Substitutions in a minibinder against a DUF4440 protein

The target is a DUF4440 domain-containing protein from Bacteroidota, possibly a single domain of it.

Target sequence: METPTKITPQQIEEQEAILLQAMQTSNVALLDKLIHPQLQFTIPTGQVVSKAMDLEGYRSGNMTIESMAPSEQQIQIIGESAVVTVKIDMKGVFLGQPFQGLFRFTRFWKLIDNQWQIVGGSSVQINA

Starting binder sequence: SAEDAADARIVGLGALEFLILDTVIEQLREQLRAAAGAPEAVRRRIRRQLERHQRRLQRALRFLRREQEAEDRRTGRGPRRQ

Folding the sequences together gives this model.
């Protein structure tokens, strides 16, 4: 029996895992497929970053991500959209400076032409 | 164009880089405070790193503003050279 296609939280879990690996490895080609052209991402300073600026950040070579450890992932399916919140413990090096931080990301995914794409989000640093 | 030349000298940051840069700045501030009794050479190195990253943040925020102004021009909303 063929399994009918439907929207499930497992689809978003898979997309989130692919996304974190792409972020960690600066895989711009994959990020380009996962991010919608009209992305609006709010950074902690209150400004909004576009897709073009976000992708250029991965091309810069400024950061090396050594680990991204997700926890407290919550996925809400709302029609053909999904809202994700996730806590990420991140370690790496930025311009020669080691860092470790704990962050909460909110991401909005939308199913467009049978592809899940990130259309918006925000992030904040949180205290452990 | 003049906009193209300015962009060639200023490199923007992506969303993840902003988050990391904020964290780096906080960590360096903590290191400088913890180094209150350290030799001046050590304190100067930490201070220089802190100032470098603070300047990087300011340049990245200015770059973000310039990108918004360029987008406004493409949509016909802004005057020449914003």

All structures and changes in binding described here are computed predictions, not measurements.

Trial 1. What does His53Ile + Leu64Ile do to the starting binder, our first reference? Both sit in binder helix 3, where His53 touches target Leu95 and Leu64 touches target Gln47, Val49 and Met53. Result: Predicted affinity is about the same, and the reference stays. Ile53 keeps Leu95, while Ile64 loses Val49. Binder Phe18 and Val24 gain contacts as binder Glu17 loses some, so the changes may offset each other.

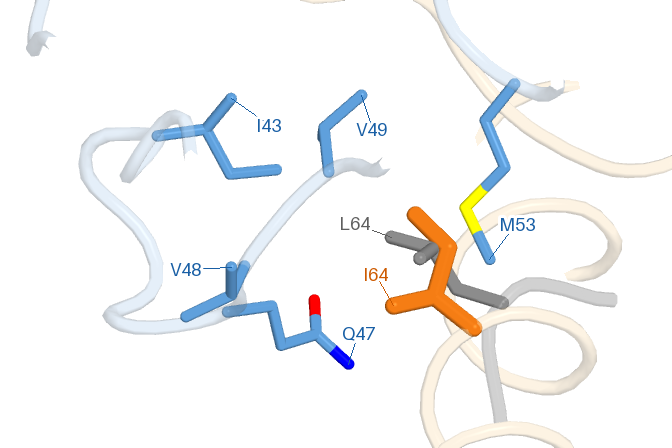
Leu64Ile near target Gln47, Val49 and Met53, with the old side chain gray, the new one orange and target residues blue. Each close-up shows one of several predicted models, with close polar atoms joined by dashes; the description keeps to bonds found in a majority of the models.

Trial 2. How does Leu16Ile fare? Leu16, in binder helix 2, nestles among target Met23, Tyr58, Met63 and Met90. Result: The variant is predicted to bind worse. Ile16 keeps these neighbors and adds target Phe105, so lost contacts are not the explanation. Branching next to the backbone may suit this hydrophobic pocket less well.

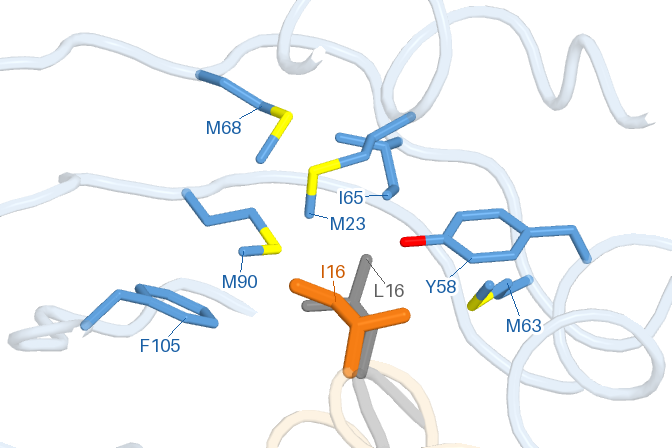
Leu16Ile among target Met23, Tyr58, Met63, Met90 and Phe105.

Trial 3. What follows from Gln27Lys + Leu64Val? Gln27, in helix 2, hydrogen-bonds to the backbone of target Pro98 and Gln100 and rests on Phe99; Leu64 touches target Gln47, Val49 and Met53. Result: The modelled interface deteriorates sharply. Lys27 finds no lasting partner, Val64 loses Val49, and binder Glu17 loses its bond to target Asn62. Since the Val49 contact also vanished harmlessly in trial 1, the lost glutamine bonds are the likelier cause, though neither substitution is isolated.

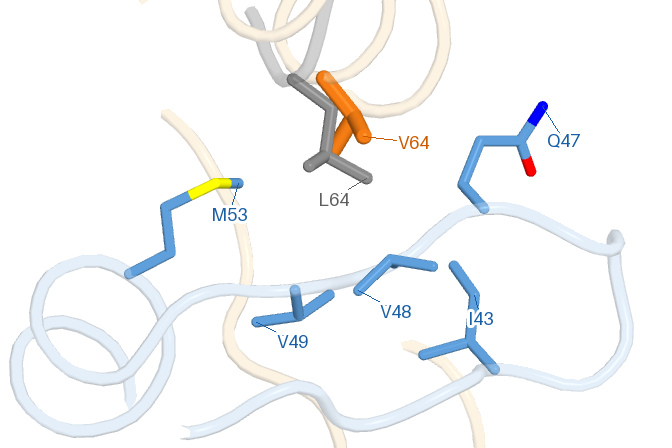
Leu64Val near target Gln47, Val49 and Met53.

Trial 4. What about Leu16His + Glu17Tyr? Leu16 occupies the pocket around target Met23, and Glu17 hydrogen-bonds to target Ser60 and Asn62 while touching Gly57, Met63 and Phe94. Result: Predicted affinity is much lower. The binder cannot be placed reliably, so its new contacts are unknown. A polar ring in a greasy pocket and the removal of the carboxylate could each contribute.

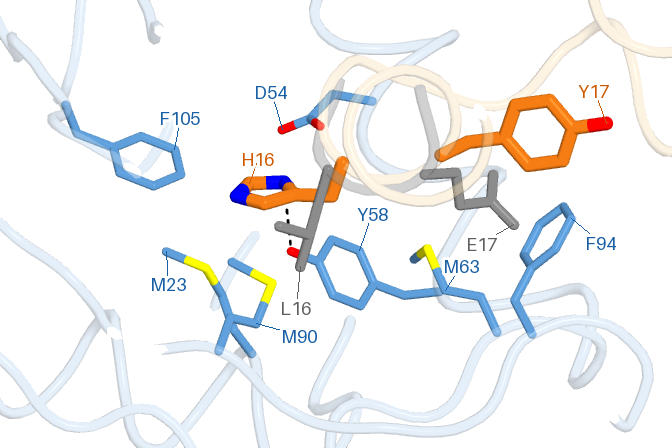
Leu16His + Glu17Tyr with target Met23, Tyr58, Met63, Met90 and Phe94.

Trial 5. How does the binder respond to Leu16Lys + Leu28Phe? Leu16 touches target Met23, Tyr58, Met63 and Met90, and Leu28, farther along helix 2, touches target Gln97. Result: The pair is computed to be unfavorable. Phe28 keeps Gln97, but Lys16 loses Tyr58, and binder Glu17, Phe18 and Phe63 also shed contacts. Placing a charge among methionines is plausibly the greater cost.

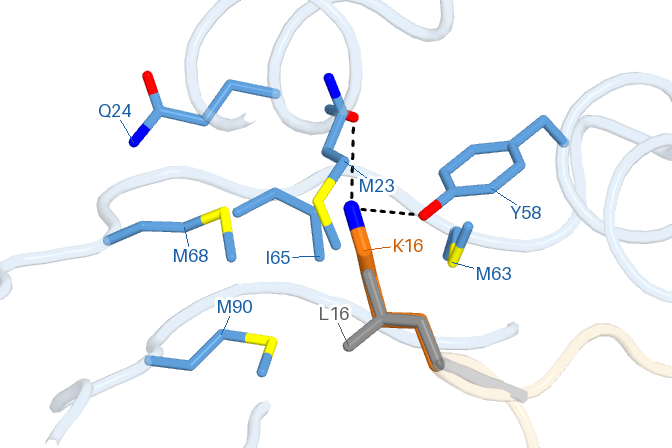
Leu16Lys near target Met23, Tyr58, Met63 and Met90.

Trial 6. What does Leu21Ile do, where helix 2 leans on target Phe94? Result: The binder is predicted to bind better and becomes the new reference. Ile21 still touches Phe94, while binder Val24 now reaches target Phe99 and binder His53 reaches Phe94. The altered shape may let its neighbors settle closer to these aromatic rings.

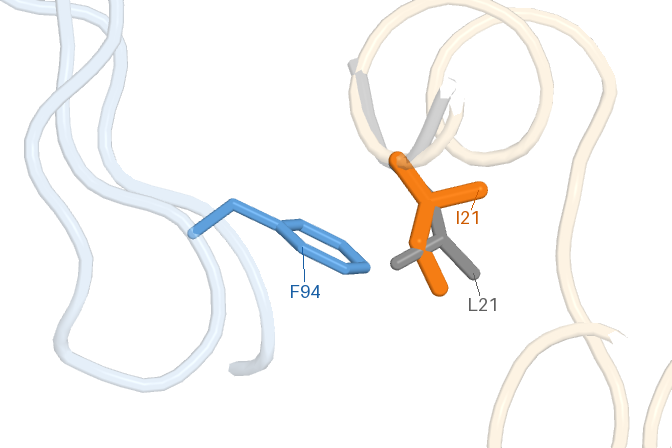
Leu21Ile beside target Phe94.

Trial 7. With Ile21 in place, how does Leu19Tyr + Ile20Lys fare? In helix 2, Leu19 touches target Phe103, Phe105, Ser123 and Val124, and Ile20 touches target Met90, Phe94 and Phe99. Result: The change is expected to hurt greatly, and no dependable binding arrangement emerges. Lysine's charge probably suits its hydrophobic surroundings poorly, and tyrosine may be too bulky, but their effects cannot be separated.

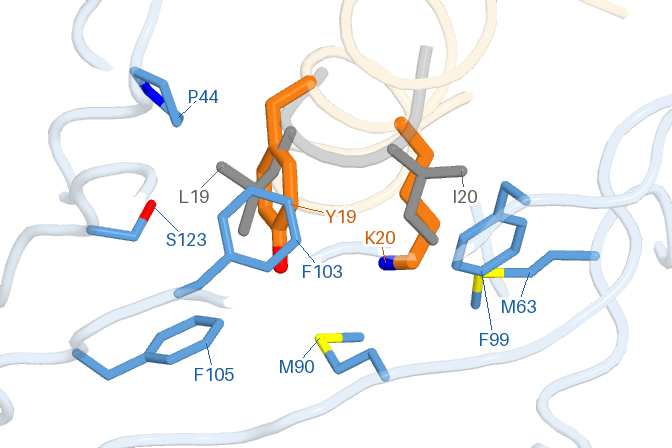
Leu19Tyr + Ile20Lys near target Met90, Phe99, Phe103, Phe105 and Ser123.

Trial 8. What happens with Gly14Phe? Gly14, in the loop before helix 2, only grazes target Met53, Asp54 and Gly57. Result: The variant is predicted to bind far worse. Phe14 lies against target Met53, Glu56 and Gly57, but binder Ala15 loses its backbone hydrogen bond to Asp54, Leu16 loses Met23, and Phe18 loses Val49. The ring probably displaces the start of the helix, or the loop needs glycine's flexibility.

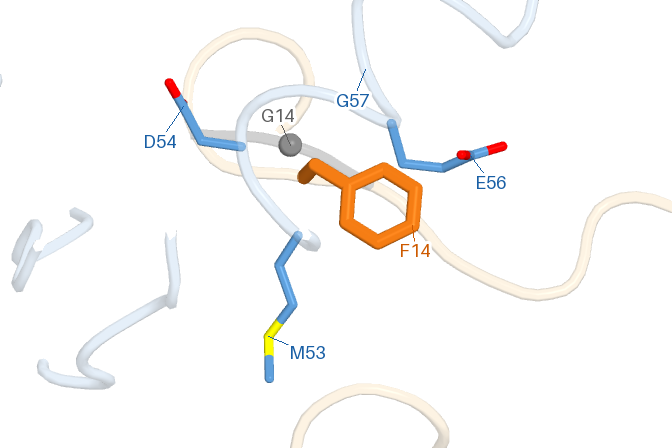
Gly14Phe near target Met53, Asp54, Glu56 and Gly57.

Trial 9. And Leu13Lys, in the same loop, where leucine brushes target Met53, Asn62 and Phe94? Result: Predicted affinity is lower. Lys13 rests against target Glu56 without a salt bridge, and binder Glu17 loses its contacts with target Gly57, Ser60 and Met63. Similar losses were tolerated in trial 1, so they may be only part of the explanation.

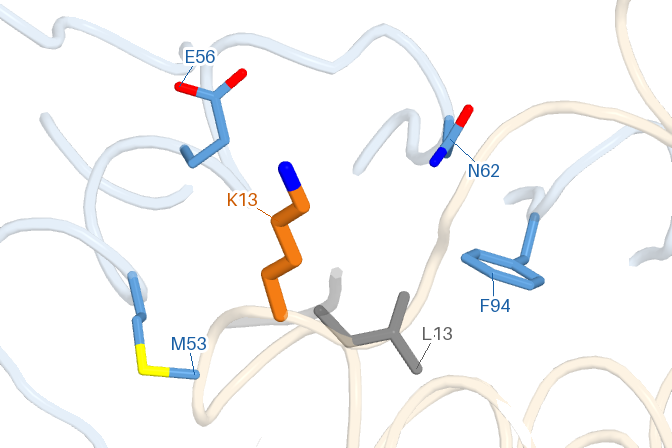
Leu13Lys near target Met53, Glu56, Asn62 and Phe94.

Trial 10. What is the effect of Leu16Met + Phe63Tyr? Leu16 sits in the pocket that includes target Tyr58, and binder Phe63, in helix 3, touches target Met53. Result: The modelled interface deteriorates. Tyr63 keeps Met53, Met16 exchanges Tyr58 for Phe105, and binder Glu17 loses its bond to target Asn62. As in trial 2, being hydrophobic may not be enough at position 16, although Tyr63 could share the cost.

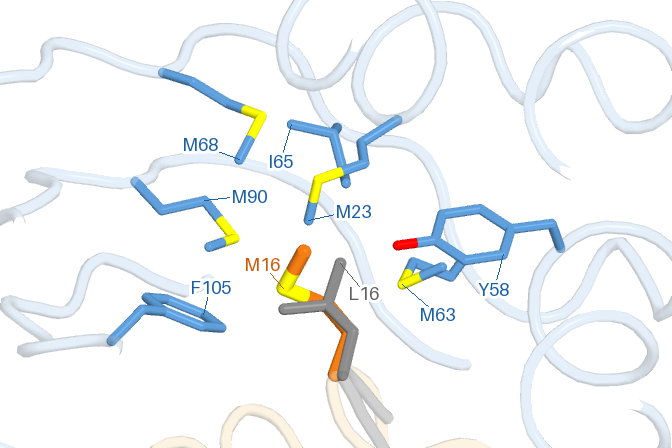
Leu16Met among target Met23, Tyr58, Met63, Met90 and Phe105.

Trial 11. How does Arg9Glu + Leu16Tyr turn out? Arg9, in helix 1, lightly touches target Glu56, and Leu16 meets target Met23, Tyr58, Met63 and Met90. Result: The pair is computed to be strongly unfavorable. Glu9 makes no persistent contact, and Tyr16 gains Phe105 but loses Tyr58 and Met90. Hydrogen bonds from binder Glu17 to target Asn62 and binder Glu26 to target Gln125 disappear. The ring may fit poorly, and Glu9 may be repelled by Glu56.

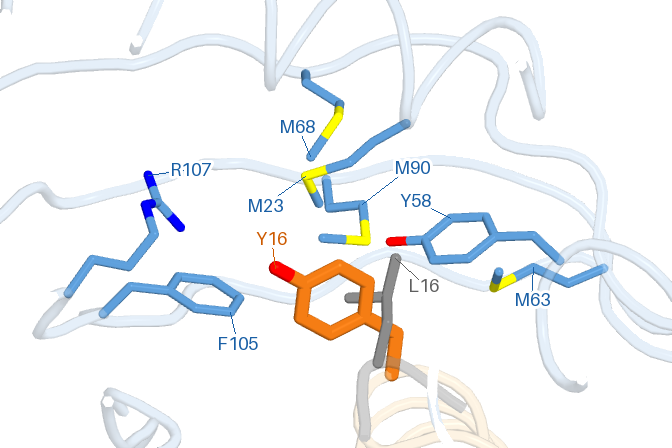
Leu16Tyr near target Met23, Tyr58, Met63, Met90 and Phe105.

Trial 12. What comes of Glu17His + Arg80Tyr? Glu17 hydrogen-bonds to target Ser60 and Asn62, while Arg80, in the binder's tail, has no regular partner on the target. Result: The variant is predicted to bind worse. His17 bonds to the backbone of target Gly57 instead and touches Tyr58 and Met63, while binder Val24 and His53 lose the contacts gained in trial 6. Tyr80 stays unengaged, which points toward position 17 without proving it responsible.

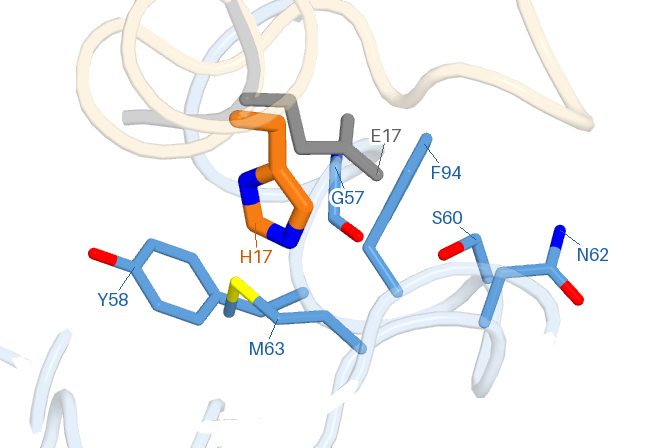
Glu17His near target Gly57, Tyr58, Ser60, Asn62 and Met63.

Trial 13. What does Arg52His do in helix 3, where arginine just reaches target Leu95? Result: Predicted affinity is far lower. His52 also only skims Leu95, and the contacts do not explain so large a change.

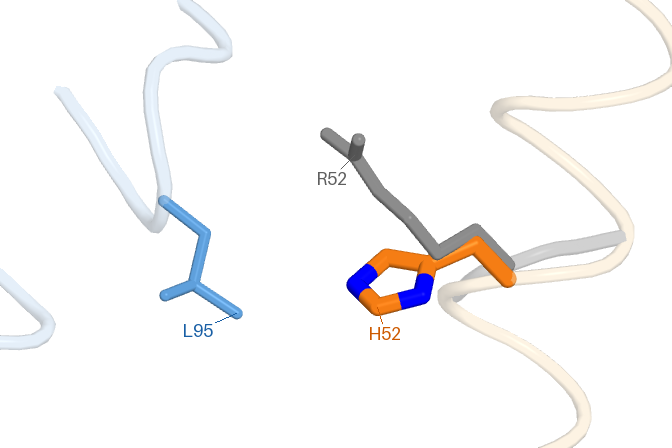
Arg52His beside target Leu95.

Trial 14. How does Asp22Leu + His53Phe fare? Asp22, in helix 2, has no consistent target contact, and His53 touches target Phe94. Result: The modelled interface improves, and this variant becomes the reference. Leu22 lies against target Pro44 and Thr45, and Phe53 spans target Phe94, Leu95 and Gln97. The added nonpolar packing apparently outweighs contacts lost by binder Glu26, Leu28 and Leu61. Neither substitution is tested alone, so the credit belongs to the pair.

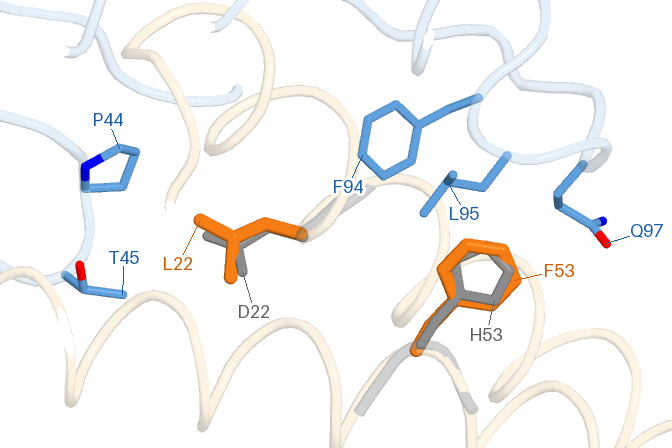
His53Phe + Asp22Leu with target Pro44, Thr45, Phe94, Leu95 and Gln97.

Trial 15. On the reference carrying Ile21, Leu22 and Phe53, what does Ile20Phe do? Ile20 touches target Met63, Met90, Phe94 and Phe99. Result: The substitution is expected to hurt. Phe20 keeps those neighbors and adds target Ile65, but the ring may crowd a site that isoleucine already fills.

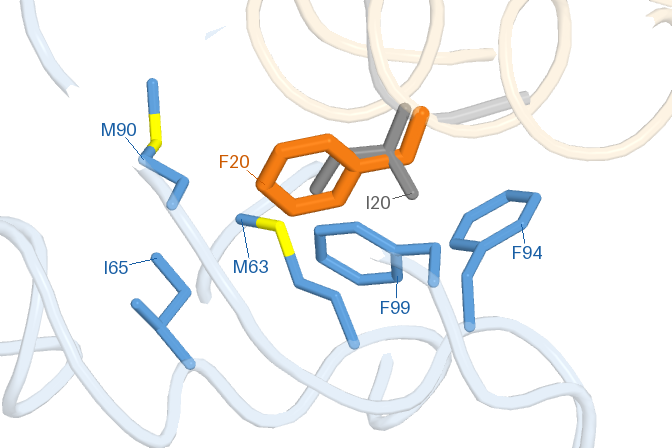
Ile20Phe among target Met63, Ile65, Met90, Phe94 and Phe99.

Trial 16. What about Asp4Glu, at a helix 1 position with no lasting target contact? Result: Predicted binding is essentially unchanged, and the reference stays. Glu4 keeps the charge and likewise makes no contact, which probably explains the indifference.

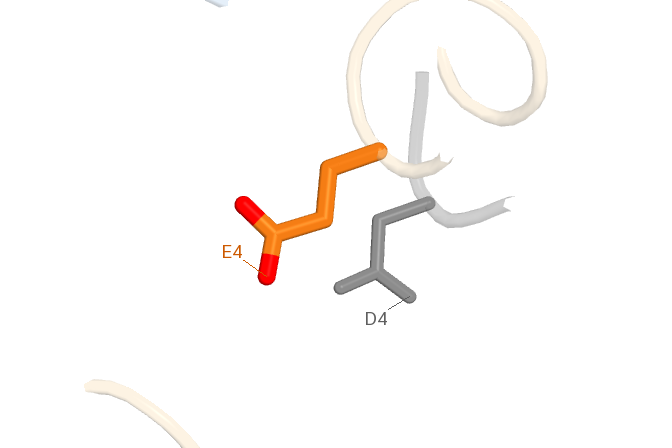
Asp4Glu, with no target residue close enough to be drawn.

Trial 17. What happens with Ala15Tyr? Ala15, early in helix 2, touches target Phe41 and Val49 and hydrogen-bonds through its backbone to Asp54. Result: Predicted affinity is about level, so Ala15 is kept. Tyr15 preserves the Asp54 bond, reaches target Ile43 and Phe105, and hydrogen-bonds to Ser122 and Ser123, while losing Val49. There seems to be room, but burying the hydroxyl may cost what the new contacts provide.

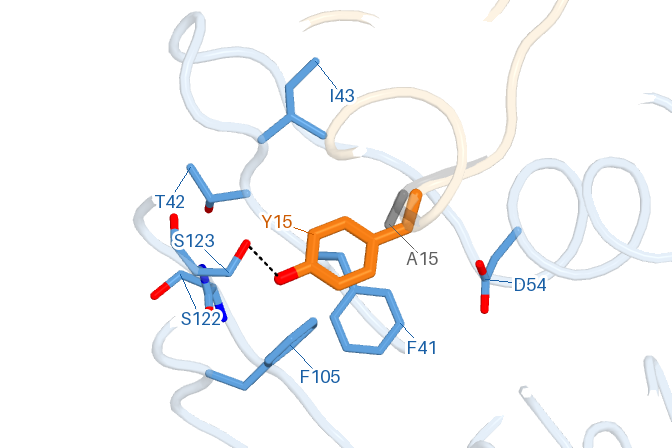
Ala15Tyr near target Phe41, Ile43, Asp54, Phe105, Ser122 and Ser123.

Trial 18. What is the effect of Glu17Ala + Leu19Phe? Glu17 bonds to target Ser60 and Asn62, and Leu19 touches target Pro44, Phe103, Phe105 and Ser123. Result: The variant is predicted to bind much worse. Ala17 retains only target Phe94, while Phe19 adds target Phe41 and Ile43. Losing the glutamate's hydrogen bonds is a likely cause, though the larger ring could also be a strain.

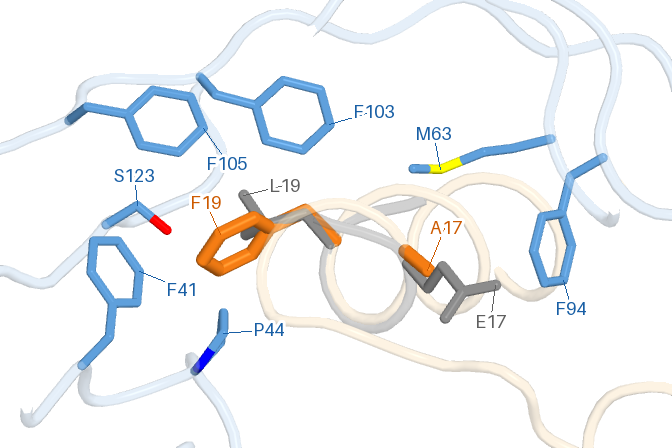
Leu19Phe + Glu17Ala with target Phe41, Pro44, Phe94, Phe103, Phe105 and Ser123.

Trial 19. How does Leu19Gln fare at that same site against target Pro44, Phe103, Phe105 and Ser123? Result: The modelled interface is about as good as before, and Leu19 stays. Gln19 gives up Pro44 and Phe105 but hydrogen-bonds to target Ser123 and the backbone of Val124. These polar bonds seem to compensate for the lost packing.

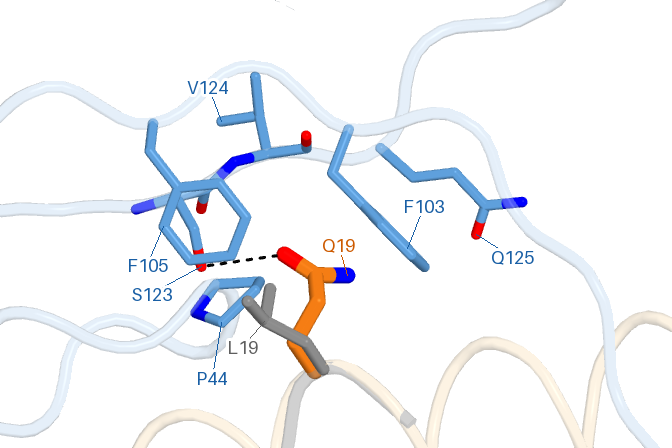
Leu19Gln near target Phe103, Ser123 and Val124.

The best design overall comes from trial 14 and carries Leu21Ile + Asp22Leu + His53Phe. It is predicted to bind far better than the starting binder, and its interface is modelled with confidence.

Final binder sequence: SAEDAADARIVGLGALEFLIILTVIEQLREQLRAAAGAPEAVRRRIRRQLERFQRRLQRALRFLRREQEAEDRRTGRGPRRQ

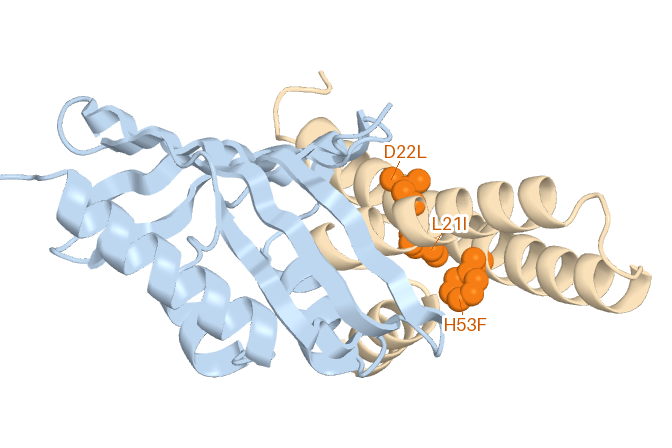
The whole final complex, with the target pale blue, the binder pale orange and side chains that differ from the start as orange spheres.

What does this target want from a binder? The predictions favor a helix 2 that presents medium-sized aliphatic side chains: Leu16 in the pocket of target Met23, Tyr58, Met63 and Met90, Ile20 against Met90 and Phe99, and Ile21 on Phe94. They also favor the combination of binder Leu22 on target Pro44 and Thr45 with binder Phe53 across target Phe94, Leu95 and Gln97. Polar support appears to come from binder Glu17 bonding to target Ser60 and Asn62, and binder Gln27 bonding to the backbone of target Pro98 and Gln100, though both were changed only in pairs. Binder position 19 accepts leucine or glutamine, and position 15 alanine or tyrosine, each with a backbone bond to target Asp54.

The predictions argue against every tested replacement of binder Leu16, as well as bulk at Gly14, a ring or charge at Ile20, lysine at Leu13 and histidine at Arg52. Throughout, extra contacts alone do not raise predicted affinity, and fit appears to matter more than size.